Substitutions in a nanobody against a sigma factor domain protein

The target is the RNA polymerase sigma factor 70 region 4 type 2 domain-containing protein from a Planctomycetaceae bacterium.

Target sequence: MEEIDDQTRWLDEQAPGLILFARQWVSCHADAEDVFHTAFVRFWRQRHRVRDPIPFLYRCVRSVAANWHRERVRREKRERAVNPQPLFATDQDRLAKAETDEAIEGALLRLSAEQREVVVMRIWGELTFSQIGEVLSVSPSTADTRYRSGLKHLHLELDEKVNT

Starting nanobody, numbered sequentially along the chain: QVQLQESGGGLVQAGDSLRLSCAASGRTSRILTMGWFRQAPGKEREFVAASGARIHYADSVKGRFTISRNNAKNTVYLQMNSLKPEDTAVYYCVAALLYVPPQDLTEDNFPYWGQGTQVTVSS

Backbone model:
């Protein structure tokens, strides 16, 4: 089905996870949206040639985002100020503006890049480990191991110890 | 650190409705997923419903059960309509600090559990 309404609905369902995934390389939401839209154009041109469009689209986003990140890192070496933009949607997404979102953002940023990619794809992208393996060119078992390790770190950090 | 207390269970007739509640207390500000599991006599625990980034239901309860959540009160509800004898079980409230994706809606991925509330549906 190639009707515009069906494609718009599919895009709306996938975009939040893909934009969050792009945020692993770029410093603000606007840049992540640009990365997503660039990757989507590449995906759209080849969508009929791929068996599973989801990991292909994530791979496209990853490729575009990684290139964007490399150029940005070189320029940001002169400006080391942390950009305070949140990982989750800002002004337009009032549902994501909570103290809980800030705690999750901090915990995600403290994961290794490899763990964070898998956690984001699994939780927000809802990809299977087989699909994640396609995106990262690793085995599903490797993706699973990275996910469990990353999730363990997140749980320990977010499950604040209280003097009970 | 997080305590969950279910309420609302009881004995009802087939076709009746029942509403379960679960209040979270303790350090609740970071609970991203709340939900329900159930365990029928002699069976393993099974997933019923979860409310996190999105809402998910077990196939056996879709269209009959509705999960809802009041984040300000850290409370999750399970409205159970058109109850069947097969719904008889102990219902457990569960919580996790992260969003739990549909592939991971298993008991191992919920570190916090309530004590359970009995629901009995007689024919």
């Amino acid at each position: 089905m190639e009707e515009i309404d069906d494609q718009t609905r599919w895009l709306d369902e996938q975009a939040p996870g893909l934009i969050l995934f792009a945020r692993q390389w770029v410093s603000c939401h606007a840049d992540a949206e640009d990365v997503f839209h660039t990757a989507f154009v590449r995906f759209w041109r080849q969508r009929h040639r791929v068996r599973d469009p989801i990991p292909f689209l994530y791979r496209c986003v990853r490729s575009v985002a990684a290139n964007w990140h490399r150029e940005r890192v070189r320029r940001e070496k002169r400006e080391r100020a942390v950009n305070p933009q949140p990982l989750f949607a800002t002004d337009q997404d009032r549902l994501a503006k909570a103290e809980t979102d800030e705690a999750i953002e901090g915990a995600l940023l403290r994961l290794s890049a490899e763990q964070r990619e898998v956690v984001v794809m699994r939780i927000w992208g809802e990809l299977t480990f087989s699909q994640i393996g396609e995106v990262l060119s690793v085995s599903p078992s490797t993706a699973d191991t990275r996910y469990r390790s990353g999730l363990k770190h997140l749980h320990l950090e977010l499950d604040e110890k209280v003097n009970t | 650190q997080v305590q969950l207390q279910e309420s609302g269970g009881g004995l009802v007739q087939a076709g009746d409705s029942l509403r379960l509640s679960c209040a979270a207390s303790g350090r609740t500000s970071r609970i991203l997923t709340m939900g329900w599991f159930r365990q029928a006599p002699g069976k393993e625990r099974e997933f019923v419903a979860a409310s996190g980034a999105r809402i998910h239901y077990a196939d056996s309860v879709k269209g009959r059960f509705t999960i809802s959540r009041n984040n300000a009160k850290n409370t999750v509800y399970l409205q159970m309509n058109s109850l069947k004898p097969e719904d008889t079980a102990v219902y457990y409230c569960v919580a996790a600090l992260l969003y739990v994706p549909p592939q991971d809606l298993t008991e191992d991925n919920f570190p916090y559990w309530g004590q359970g509330t009995q629901v009995t549906v007689s024919s």

All structures and changes in binding described here are computed predictions, not measurements.

The first variant is R to G at position 54, in the nanobody's CDR2, where the arginine lies against the target's E126 and forms a salt bridge with it. With this substitution, the predicted interaction is severely undermined. The variant cannot be placed reliably on the target, so there are no new contacts to inspect. Glycine removes both charge and reach, which suggests that the salt bridge matters. The starting design remains the incumbent, the best so far.

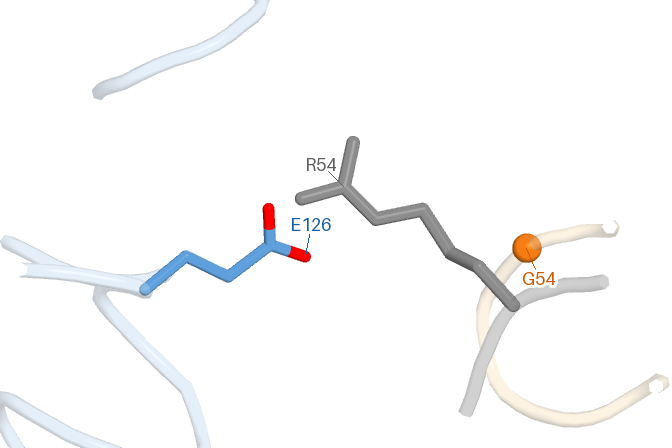
R to G at position 54 beside the target's E126, with the old side chain in gray, the new residue in orange and the target in blue. Here and below, any dashes link polar atoms that lie close in one sampled model; only those that persist from model to model count as bonds in the text.

Next door in CDR2 comes A to L at position 53, where the alanine makes no consistent contact with the target. The modelling gives improved binding, and this variant becomes the incumbent. L53 rests against the target's W124, so the longer hydrophobic side chain probably reaches an aromatic surface that a methyl group cannot.

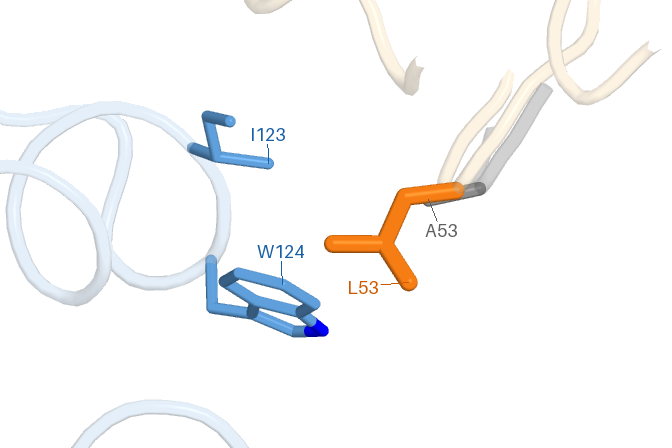
A to L at position 53, with the target's I123 and W124.

On that background we have R to Y at position 54. Besides pairing with E126, the arginine here hydrogen bonds to the target's backbone at E13 and W124. Predicted affinity worsens sharply, and R54 stays. No dependable binding arrangement emerges. Tyrosine is large and can donate a hydrogen bond, but apparently that does not replace a charged group with several donors.

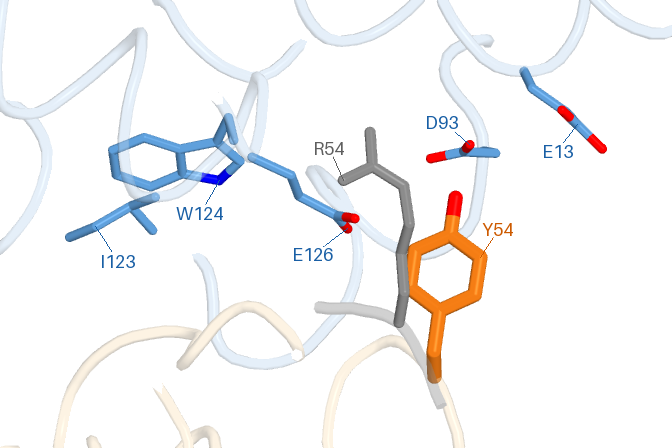
R to Y at position 54, with the target's E13, W124 and E126.

In CDR3, D to Y at position 104 replaces an aspartate that forms a salt bridge with the target's R122 and a hydrogen bond with its Y147. Against the incumbent, the computed outcome is a heavy loss, so D104 is kept. The complex is too uncertain to read, but a bulky neutral ring seems a poor stand-in for a compact carboxylate serving two polar partners.

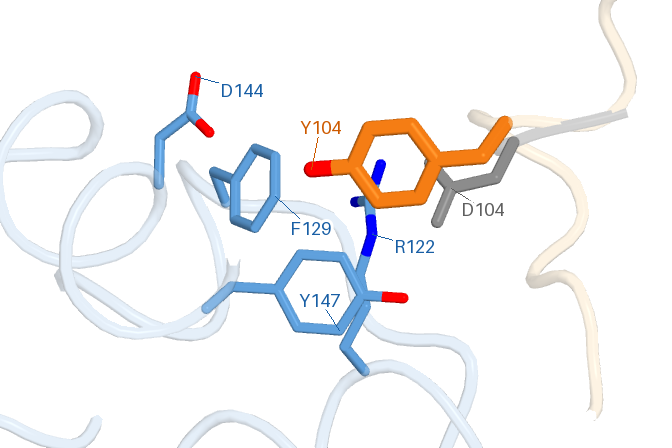
D to Y at position 104, overlaid on the earlier design's pose, with the target's R122 and Y147.

Further along CDR3, T to R at position 106 changes a threonine with no regular partner on the target. The substitution is predicted to favor binding, and R106 joins L53 in the incumbent. The new arginine sits near the target's R148, where like charges would ordinarily repel. The contacts do not explain this gain.

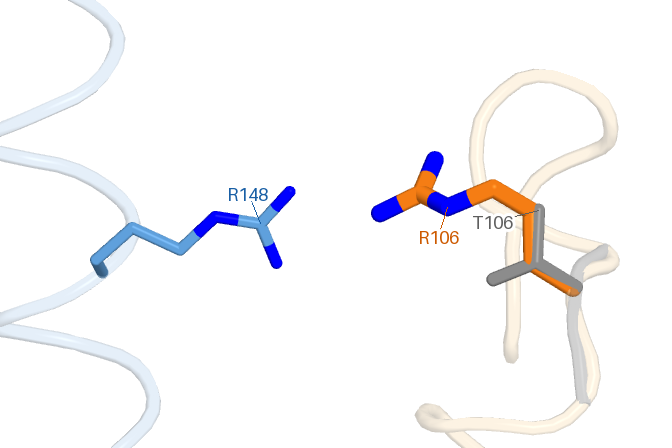
T to R at position 106, with the target's R148.

Back in CDR2, R to Q at position 54 exchanges the arginine that engages the target's E126 and the backbone of E13 and W124. The change greatly weakens the modelled interaction, and the incumbent stands. The variant finds no convincing placement. Glutamine keeps hydrogen bond donors but is shorter and neutral, so polarity alone seems insufficient.

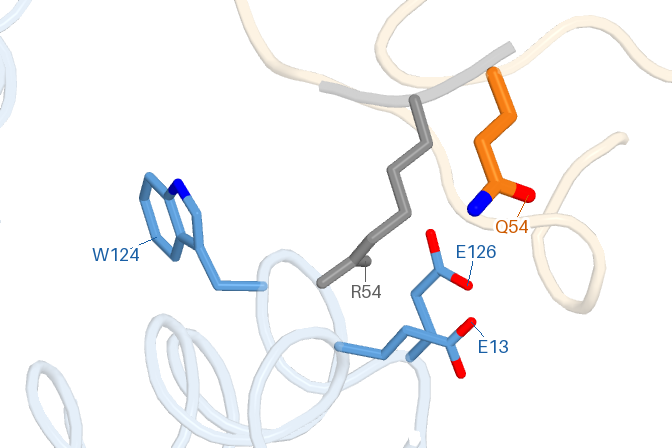
R to Q at position 54, with the target's E13, W124 and E126.

R to G at position 54 then comes up again, now with L53 and R106 present, removing the side chain that contacts the target's E13, W124 and E126. The prediction is again badly impaired binding, and the variant is dropped. Its position on the target is unresolved. The two accepted substitutions do not appear to make the arginine dispensable.

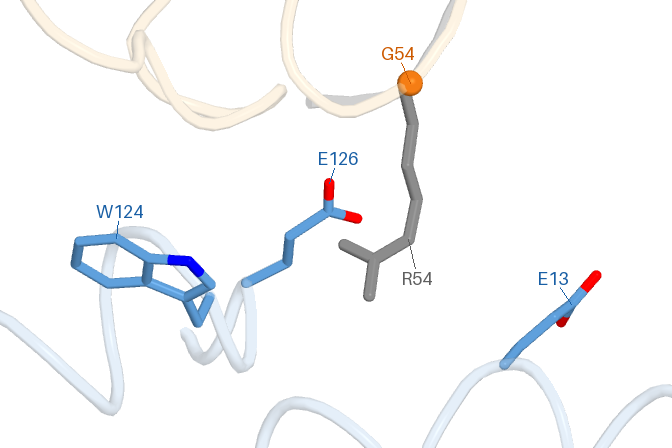
R to G at position 54, overlaid on the earlier design's pose, with the target's E13, W124 and E126.

At the end of CDR3, Y to W at position 112 enlarges an aromatic residue that only grazes the target's D159. Expected affinity falls steeply, so Y112 remains. There is no trustworthy structure for this complex, and so light a contact does not account for the loss. The tyrosine may support the loop in a way the larger indole cannot, though that is conjecture.

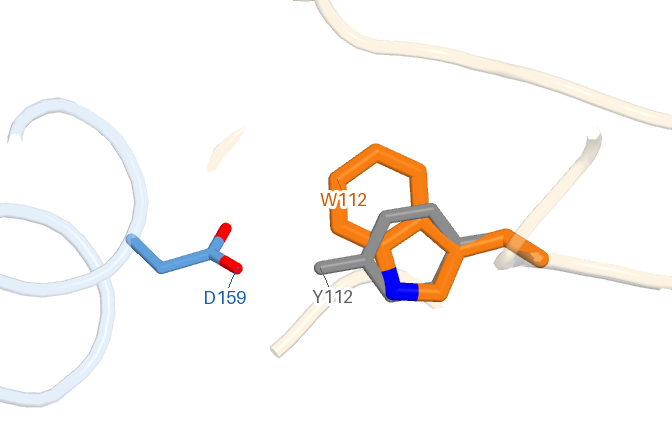
Y to W at position 112, overlaid on the earlier design's pose, with the target's D159.

R to K at position 106 swaps the CDR3 arginine near the target's R148 for another basic residue. Relative to the incumbent, predicted binding is a wash, and R106 is retained. Lysine makes no persistent contact with the target. Since the two serve about equally, the earlier gain may reflect overall charge or the removal of threonine more than any particular pairing.

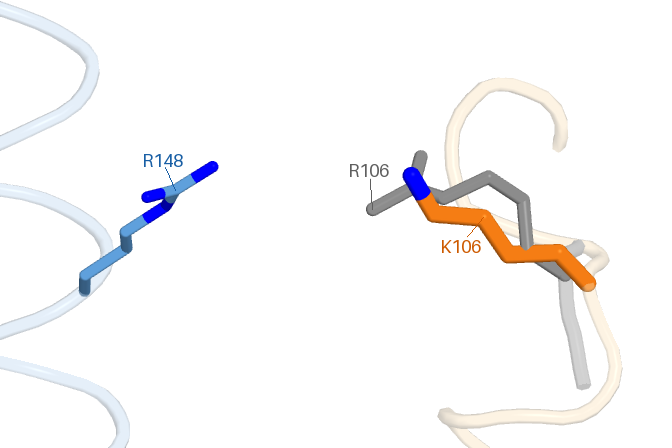
R to K at position 106, with the target's R148.

Also in CDR3, P to L at position 102 replaces a proline that leans on the target's E126. The substitution is computed to be roughly neutral and is not carried forward. L102 makes a backbone hydrogen bond to E126, while the nanobody's L32 loses contact with the target's T100 and its Q103 loses a hydrogen bond to the target's L127 backbone. These changes plausibly cancel.

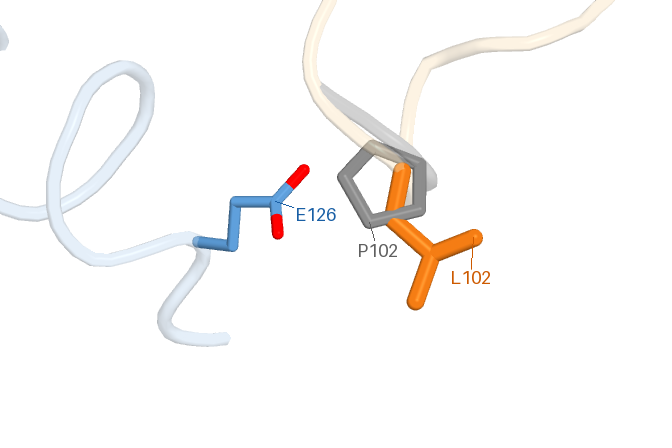
P to L at position 102, with the target's E126.

In CDR1, L to W at position 32 changes the leucine that sits against the target's T100 and I104. With tryptophan, the predicted interaction is weaker, and the incumbent holds. W32 still meets I104 but no longer T100, and picks up no new partner. The broad, rigid ring probably fits this spot less well than a slimmer chain.

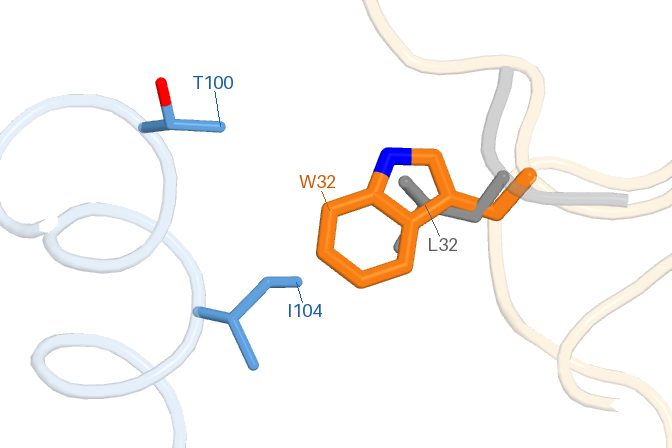
L to W at position 32, with the target's T100 and I104.

Nearby in CDR1 is R to K at position 30, where the incumbent's arginine just brushes the target's A103 and L158. Modelled binding is essentially unaltered, so R30 stays. The lysine settles against the target's V162 instead. This looks like a peripheral position where either long basic side chain will do.

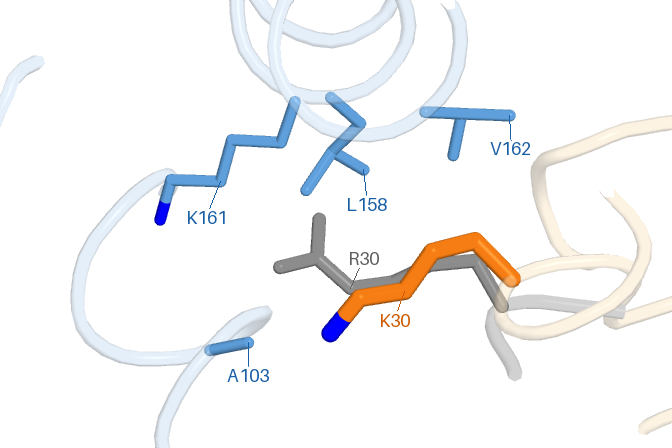
R to K at position 30, with the target's A103, L158 and V162.

R to D at position 54 reverses the charge of the CDR2 residue that pairs with the target's E126 and bonds to the backbone of E13 and W124. Predicted affinity is far worse, and the incumbent is unchanged. No reliable complex results. Aspartate could repel E126, but the neutral replacements also fare very poorly, so the likelier common cause is the loss of arginine's long, positively charged side chain.

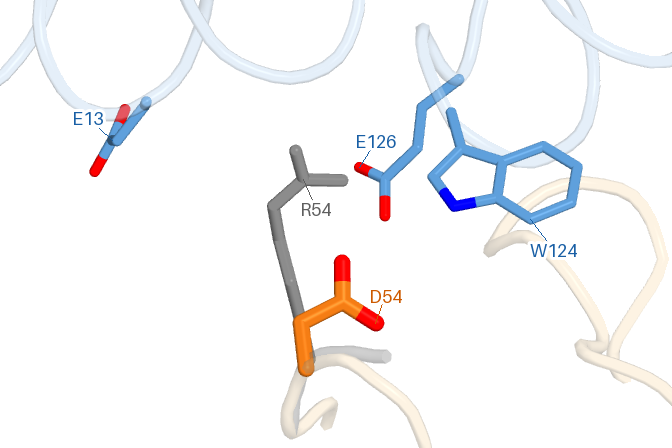
R to D at position 54, overlaid on the earlier design's pose, with the target's E13, W124 and E126.

L to K at position 32 puts a charge on the CDR1 residue touching the target's T100 and I104. Compared with the incumbent, the computed result is a gain, and K32 is adopted. The lysine keeps contact with I104, lies along the target's D101 and forms a salt bridge with it. Its flexible hydrocarbon stem probably does part of leucine's job while the amine adds an ion pair.

The nanobody also shifts on the target. Its L97 gains packing and a backbone hydrogen bond with the target's E160, and its L98 reaches I104. In exchange, its R54 gives up the bond to the target's W124 backbone, and its Q103 no longer packs against E126. Some of the benefit may therefore come from the repositioning.

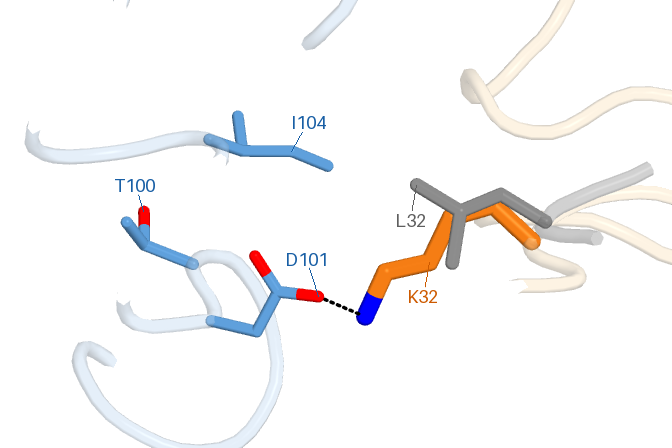
L to K at position 32, with the target's T100, D101 and I104.

In CDR3, L to F at position 97 changes the leucine now packed against and hydrogen bonded to the target's E160. This is about neutral for predicted binding, and L97 is kept. Phenylalanine preserves both contacts, and the nanobody's R30 gains a hydrogen bond to the target's L158 backbone without evident benefit. A backbone bond need not depend on the side chain, which may explain the tolerance at position 97.

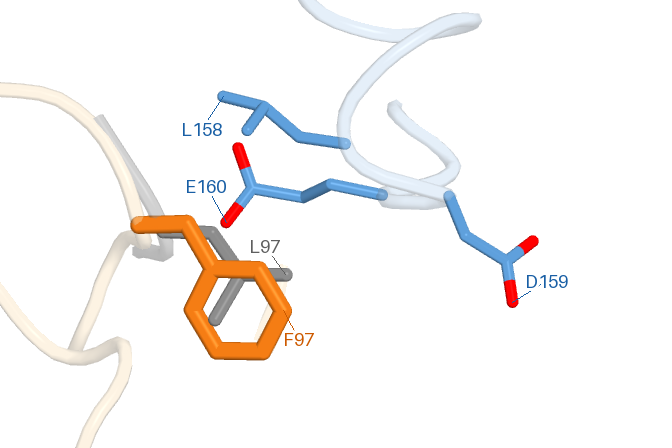
L to F at position 97, with the target's L158, D159 and E160.

L to V at position 98 shortens a CDR3 leucine nestled among the target's helical residues I104, L154, H155 and L158. The substitution undermines the modelled interaction, and L98 stays. Valine only skims the target's I104, I123 and L158, the nanobody moves, and its L97 loses both contacts with E160. Leucine's extra reach seems necessary to fill this largely hydrophobic patch and keep the neighboring residue in place.

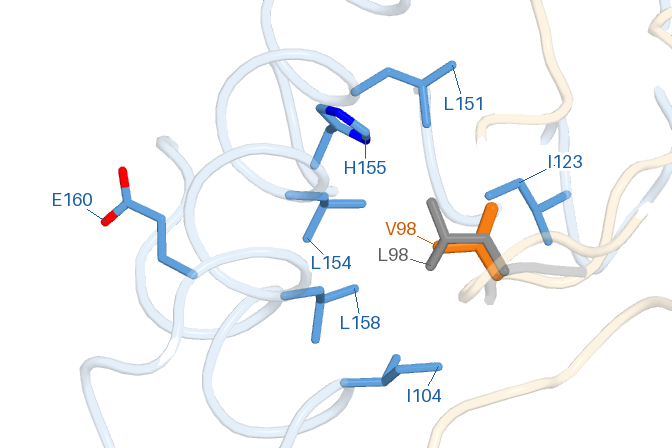
L to V at position 98, with the target's I104, I123, L154, H155, L158 and E160.

The best design overall carries A to L at position 53, T to R at position 106 and L to K at position 32. It is predicted to bind far better than the starting nanobody, with moderate confidence in the modelled interface.

Final sequence: QVQLQESGGGLVQAGDSLRLSCAASGRTSRIKTMGWFRQAPGKEREFVAASGLRIHYADSVKGRFTISRNNAKNTVYLQMNSLKPEDTAVYYCVAALLYVPPQDLREDNFPYWGQGTQVTVSS

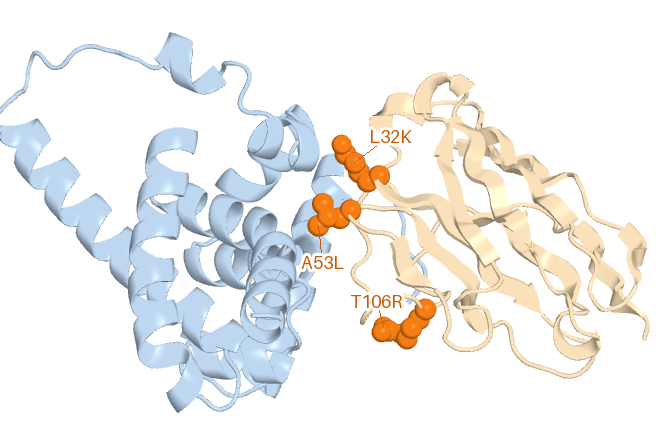
The whole final complex, with the target in pale blue, the nanobody in pale orange and the side chains that differ from the start as orange spheres.

For this target, the predictions favor complementary charges at three binder positions: arginine at 54 for the target's E126, aspartate at 104 for its R122 and Y147, and lysine at 32 for its D101. They also favor hydrophobic side chains with enough reach, namely leucine at 53 against the target's W124 and leucine at 98 among its I104, L154, H155 and L158. The binder's Y99 and P101 add packing around the target's I123, though neither is tested by substitution. Arginine or lysine appears preferable to threonine at 106, for reasons that remain unclear.

Binder positions 30, 97 and 102 each tolerate the one alternative tried. What the predictions disfavor is replacing R54 with a neutral or acidic residue, trading D104 for tyrosine, shortening L98 to valine, and putting tryptophan at 32 or 112.